Substitutions in a minibinder against a putative oxidoreductase

The target was a putative oxidoreductase from Pseudomonadota.

Target sequence: MATSNVVFITGATSGFGEAAAQVFADAGWSLVLSGRRYPRLKALQDRLVARVPVHIIELDVRDSEAVAAAVASLPADFADITTLINNAGLALSPLPAQEVGAGGLEKR

Starting binder sequence: LREESMDILIFGKNTPEERARLRKEALSLILEVLKNNPGEPEIGPPEWSSKGQAVVGHATVYIPDPNN

The two are predicted to dock like this:
């Protein structure tokens, strides 16, 4: 039972999302992979699952109810996400992330 | 070329040491992805990344044509 980092990658079936999944898997991270194309997600999972734990979610990040449900339903082994690669423009409100502190924005 | 961007966020219960390690490792891996695809990473402290989210890094990548 290795202690491992968990990365959540949105858009995992796009070129850069898939490349990130491969690189993180090679580094020993557990993966939560999401995207709209389940057959591509499954194929990616099949390539990587021998190396690291992989959980896939067919998910349209524009559907905030589906995102919230998917996050709430994560298996315990994947629930402690430490890193998000937000490649598909996931709205972050469904995640329990904390905001950066209350420092003011200087841009106008 | 096309530009795409991604945000890198660190979550969870982190000690300062653990957060620094995770940030370093995650950013190193993203830079490795970018080595295989032309792009310019813009990775900085999390306080002022765009979008106003709790972001610890941001990368802009250019998507090259295959074979061009």

All structures and binding outcomes were predicted by computation, and none was measured.

The first variant combined E25L and I63M. Glu25, in the binder's helix, had hydrogen-bonded to and rested against target Trp29, while binder Ile63 only grazed target Phe16. Predicted binding was weaker than for the starting design. No reliable pose emerged, and the lost hydrogen-bonding group was one possible cause.

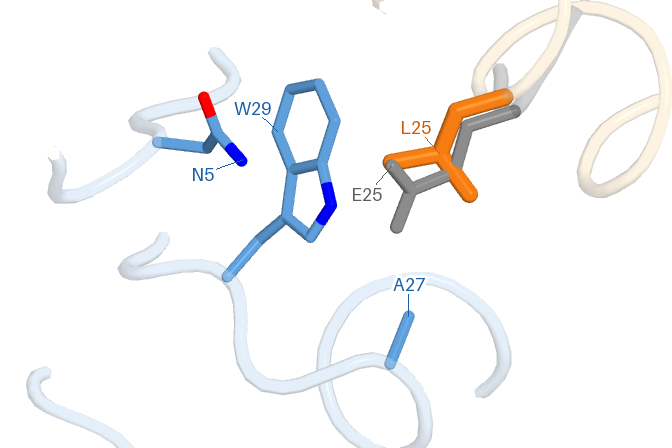
E25L, with the old side chain in gray, the new one in orange, and target Asn5, Ala27 and Trp29 in blue. Each close-up shows one of several predicted models, with close polar atoms joined by dashes; a bond that most other predictions lack is treated as absent in the text.

I30R replaced a helix residue lying against target Phe24 and Ile85, and the accompanying N37D changed a loop residue that brushed target Phe16. The modelled interface deteriorated. The binder's placement became uncertain, plausibly because arginine brought a charge into a hydrophobic patch.

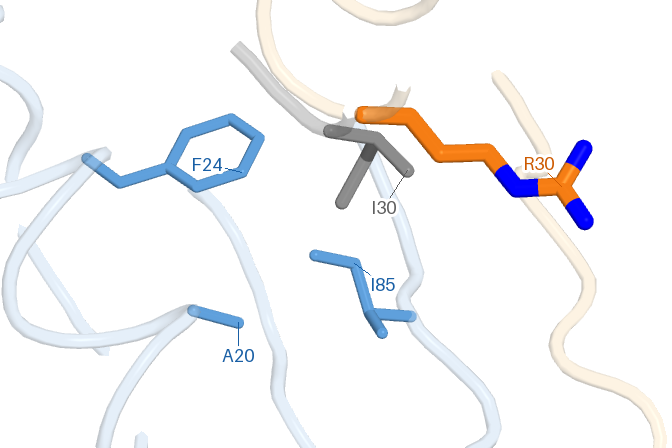
I30R with target Ala20, Phe24 and Ile85.

F11D was paired with E25K, at the position beside target Trp29. Phe11, in the binder's first strand, had touched target Ile81 through Leu84 and Leu95, and shared a backbone hydrogen bond with Thr82. The variant was a poorer predicted binder, without a dependable pose. Exchanging a broad nonpolar ring for a carboxylate may have contributed, as may the charge reversal.

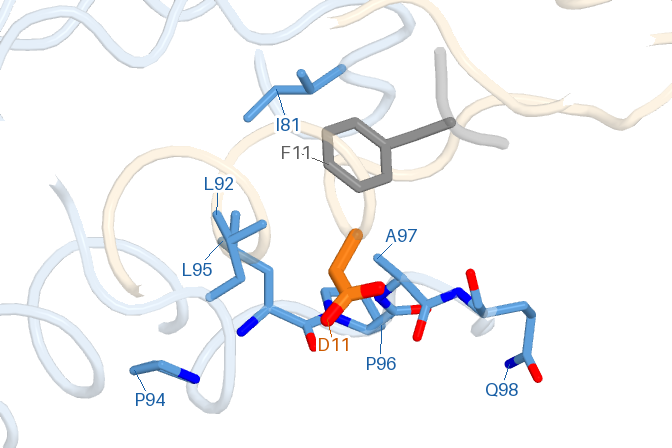
F11D overlaid on the earlier pose, with target Ile81, Pro94 and Leu95.

V33I added one carbon to a helix residue nestled against target Ala19, Ala20 and Val23. The modelled interaction got weaker. Its geometry was unresolved, but a larger β-branched side chain may have been hard to fit between the helices.

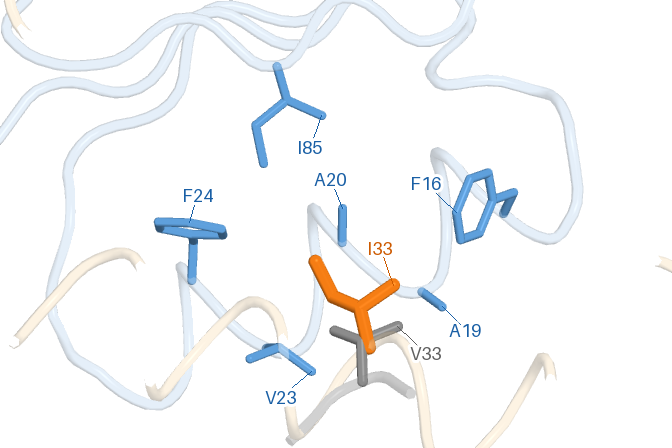
V33I with target Ala19, Ala20 and Val23.

D7E lengthened a strand residue whose backbone bonded to target Asn86, while F11W enlarged the ring beside target Ile81 and Leu84. This pair was inferior by the score and could not be placed reliably. The indole may have been too bulky, although its effect was not isolated.

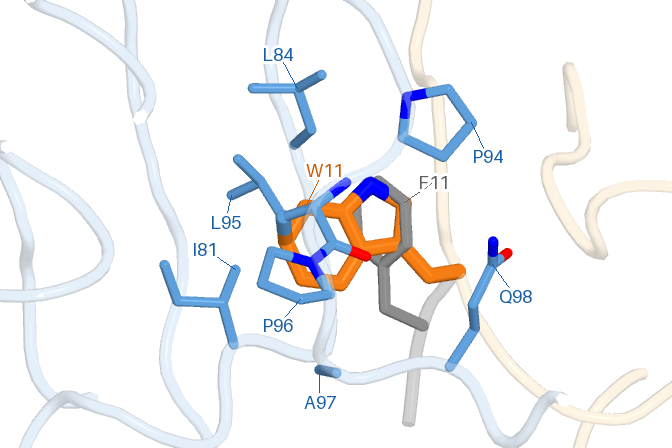
F11W with target Ile81, Leu84 and Leu95.

D7Y altered the same backbone partner of target Asn86, together with A26E at a helix position facing target Phe24. Predicted binding weakened, leaving no clear pose. A carboxylate against a phenyl ring was a plausible liability, as was the bulk of tyrosine.

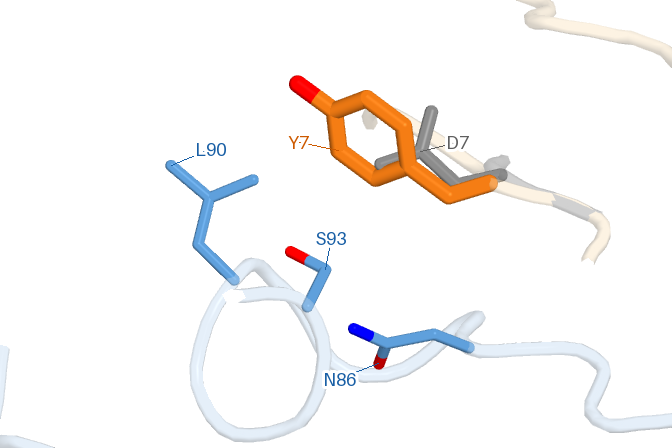
D7Y with target Asn86, Leu90 and Ser93.

Binder Leu29, which contacted target Val23, Phe24, Ala27 and Trp29, was changed alone in L29F. The result was a poorer predicted binder of uncertain orientation. Since both side chains are hydrophobic, size or shape probably mattered.

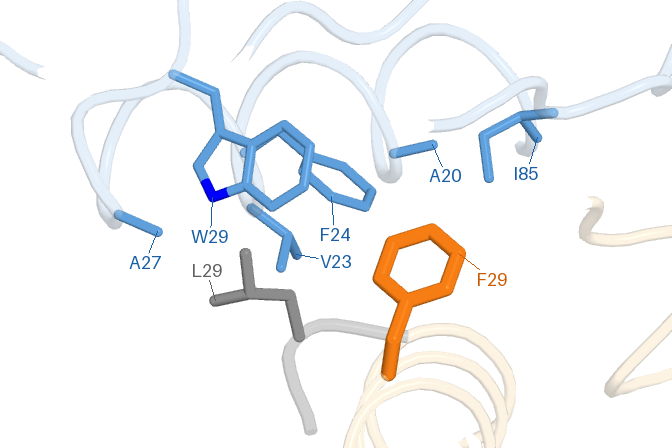
L29F with target Val23, Phe24, Ala27 and Trp29.

R21K exchanged a helix residue that had no consistent contact with the target. Predicted binding was essentially unchanged, and the substitution was not retained. Binder Leu9 lost its contact with target Leu92, but the lysine kept the charge and likewise found no steady partner, which probably explained the tolerance.

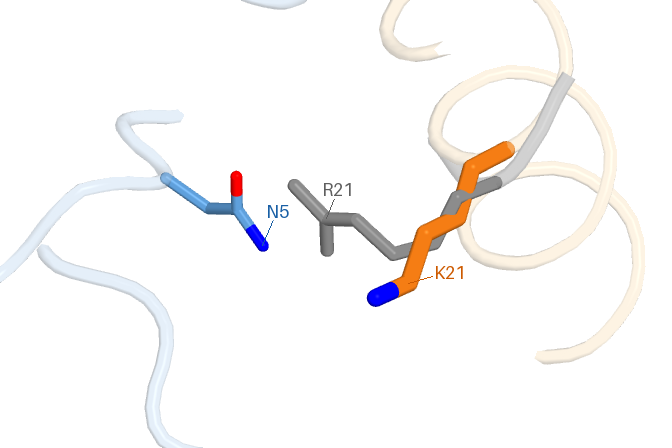
R21K with target Asn5.

R21K appeared again with L9K. Binder Leu9 had formed a backbone hydrogen bond with target Leu84 and leaned on both Leu84 and Leu92. The modelled interface deteriorated, and the pose was poorly defined. Because R21K alone was neutral, the charge introduced beside the target's leucines was the likelier cause.

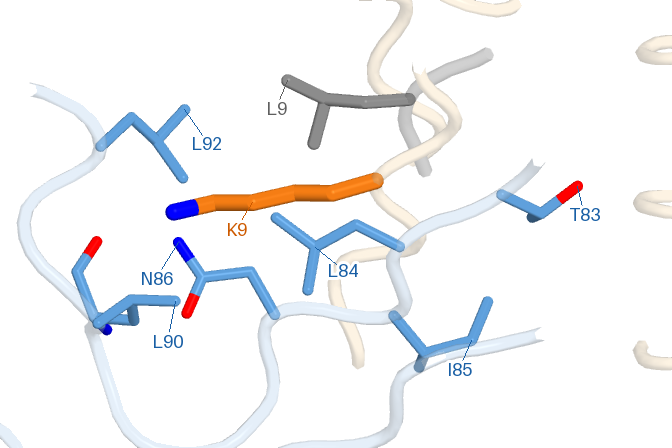
L9K overlaid on the earlier pose, with target Leu84, Leu90 and Leu92.

D7F placed an aromatic ring on the residue whose backbone paired with target Asn86. The modelled interaction became weaker, with no trustworthy pose. The original backbone contact did not explain this sensitivity to the side chain.

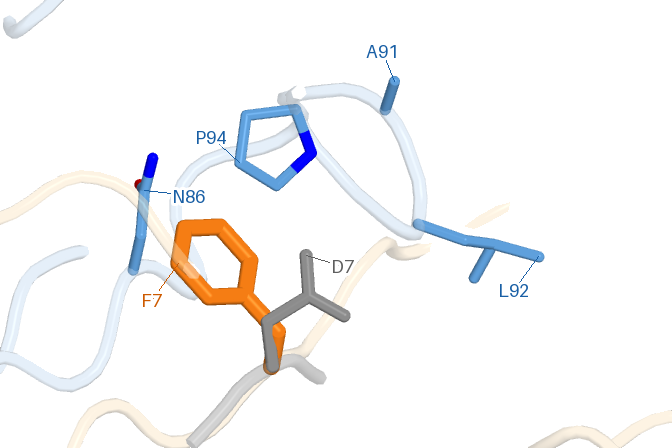
D7F with target Asn86, Ala91, Leu92 and Pro94.

N37M, also made in the starting design, replaced the loop asparagine that skimmed target Phe16. Predicted binding was stronger, and this became the best design so far. Binder Met37 settled against target Phe16, the pose shifted, and binder Phe11 reached target Leu105. A flexible nonpolar chain probably covered the target's ring better than an amide had.

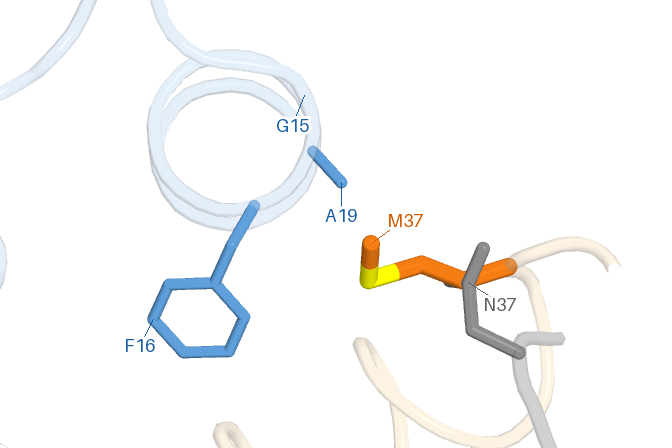
N37M with target Gly15, Phe16 and Ala19.

F11Y and N36Y were added to that design. Binder Phe11 had contacted target Ile81, Thr82, Thr83 and Leu105, whereas binder Asn36 had no regular partner. The modelled interface improved, and both substitutions were carried forward. In a shifted pose, binder Tyr11 kept the backbone bond to target Thr82 and touched Thr82 through Leu84 and Pro94. Binder Tyr36 lay across target Ala19, Gln22 and Val23 and hydrogen-bonded to Asp26. This added coverage of the target helix was a plausible source of the gain, though neither substitution was tested alone.

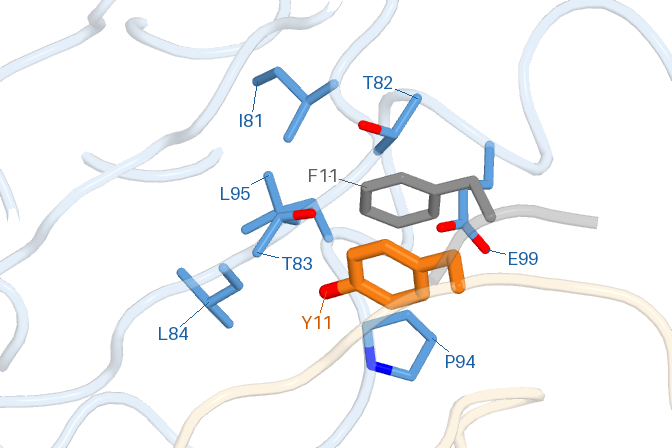
F11Y with target Thr82, Thr83, Leu84 and Pro94.

L9P and I10F changed neighbours in the binder strand. The leucine had bonded to the backbone of target Leu84 and contacted Leu84 and Leu92, while the isoleucine lightly touched target Thr82 and Thr83. Predicted binding was far weaker, and no credible pose remained. Proline lacks an amide hydrogen and restricts the backbone, so it probably disrupted strand pairing.

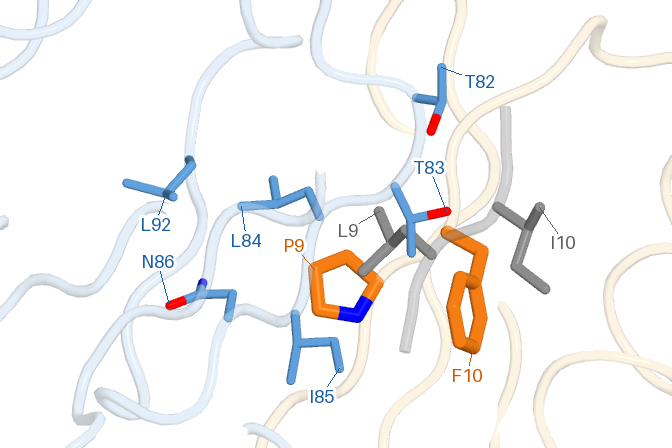
L9P and I10F with target Thr82, Thr83, Leu84 and Leu92.

L9K, at the same partner of target Leu84, was next combined with M37F, where methionine had covered target Gly15, Phe16 and Ala19. This was a much poorer predicted binder, with no settled placement. The lysine was suspect from its earlier appearance, but a rigid ring in the loop may have added to the loss.

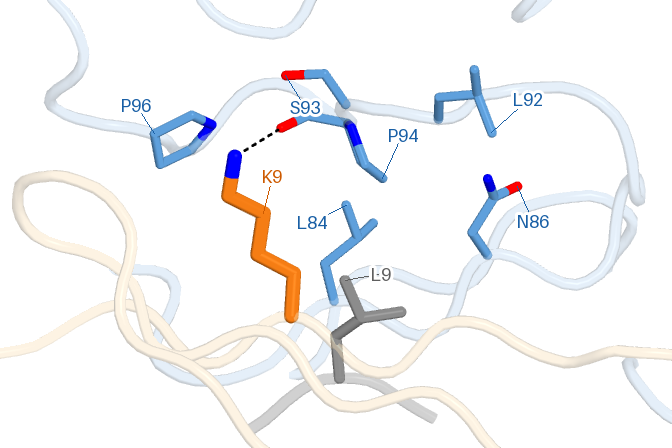
L9K with target Leu84, Asn86 and Leu92.

M6V shortened a strand residue touching target Phe16 and Ile85, while V33M lengthened the helix residue facing target Phe16, Ala19, Ala20 and Val23. The modelled interaction got stronger, making this the best design so far. Binder Val6 met target Phe16 and Asn87, and binder Met33 spanned target Ala19, Ala20, Val23 and Ile85. Unbranched methionine may have reached into space that isoleucine could not, although the credit belonged to the pair.

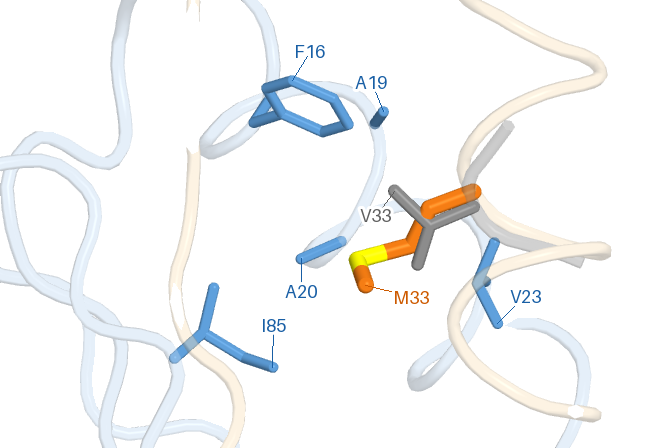
V33M with target Ala19, Ala20, Val23 and Ile85.

V6M and Y11F restored two starting residues. The valine had contacted target Phe16 and Asn87, and the tyrosine target Thr82 through Leu84. The variant was superior by the score and was kept. Binder Met6 regained target Ile85, and binder Ala59 returned to target Phe16, while binder Phe11 made the same contacts as tyrosine. The longer reach of methionine may have helped, and the hydroxyl appeared dispensable.

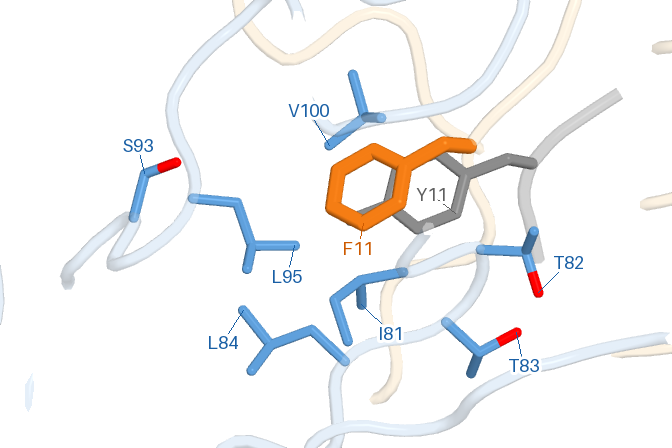
Y11F with target Thr82, Thr83 and Leu84.

D7G and L9S trimmed the residues whose backbones paired with target Asn86 and Leu84, respectively. The modelled interface deteriorated. Both hydrogen bonds survived, but serine lost the packing that leucine had made against target Leu84. That loss, or a strand loosened by glycine, could have been responsible.

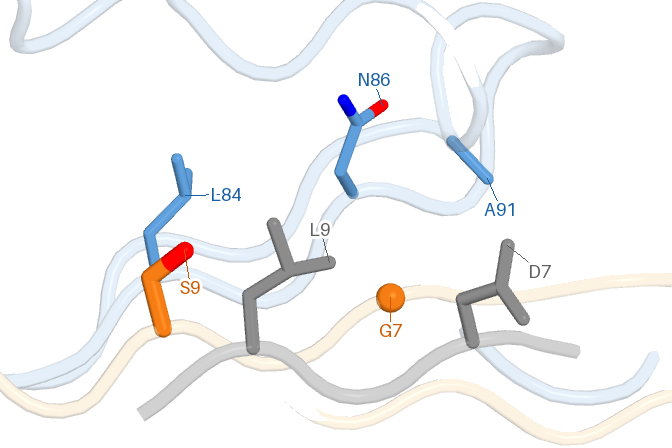
L9S and D7G with target Leu84, Asn86 and Ala91.

S5I changed a strand residue in marginal contact with target Phe16 and Asn87, and F11L removed the ring lying along target Thr82 through Leu84. Predicted binding was much weaker. Binder Ile5 remained peripheral, while binder Leu11 kept its backbone bond but packed only against target Ile81 and Thr82. The pose moved, and the binder helix lost contacts with target Ala19 and Val23. The ring may have helped hold the binder in register, though the two effects were not separated.

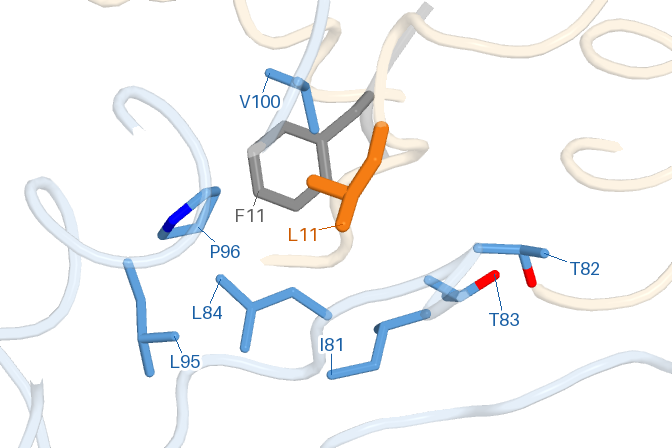
F11L with target Ile81, Thr82, Thr83 and Leu84.

The best design overall was the one produced by V6M and Y11F. It differed from the start by V33M, N36Y and N37M, and was a far better predicted binder with a confidently modelled interface.

Final binder sequence: LREESMDILIFGKNTPEERARLRKEALSLILEMLKYMPGEPEIGPPEWSSKGQAVVGHATVYIPDPNN

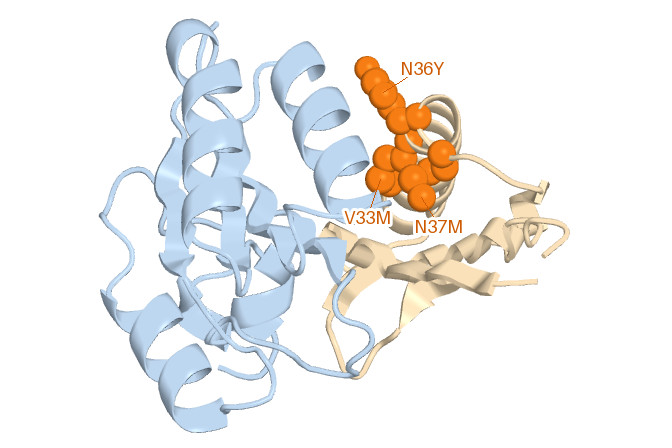
The final complex, with the target in pale blue, the binder in pale orange and side chains that differ from the start as orange spheres.

The predictions favored a binder strand whose backbone at positions 7, 9 and 11 paired with target Asn86, Leu84 and Thr82. Nonpolar side chains accompanied this pairing: binder Met6 against target Phe16 and Ile85, binder Ile8 against target Thr83 and Ile85, and binder Leu9 and a single aromatic ring at position 11 against target Leu84. They also favored broad coverage of the target helix from Phe16 to Phe24, using leucine at binder position 29, flexible methionines at 33 and 37, and tyrosine at 36. Binder Leu34, Ala59 and Val61 completed the cluster around target Phe16.

Single substitutions in the binder argued against phenylalanine at 7 or 29 and isoleucine at 33. Less directly, from paired substitutions, the predictions disfavored proline, lysine or serine at 9, aspartate, leucine or tryptophan at 11, replacement of Glu25, and charges at 26 or 30, where the binder faced the hydrophobic ring of target Phe24.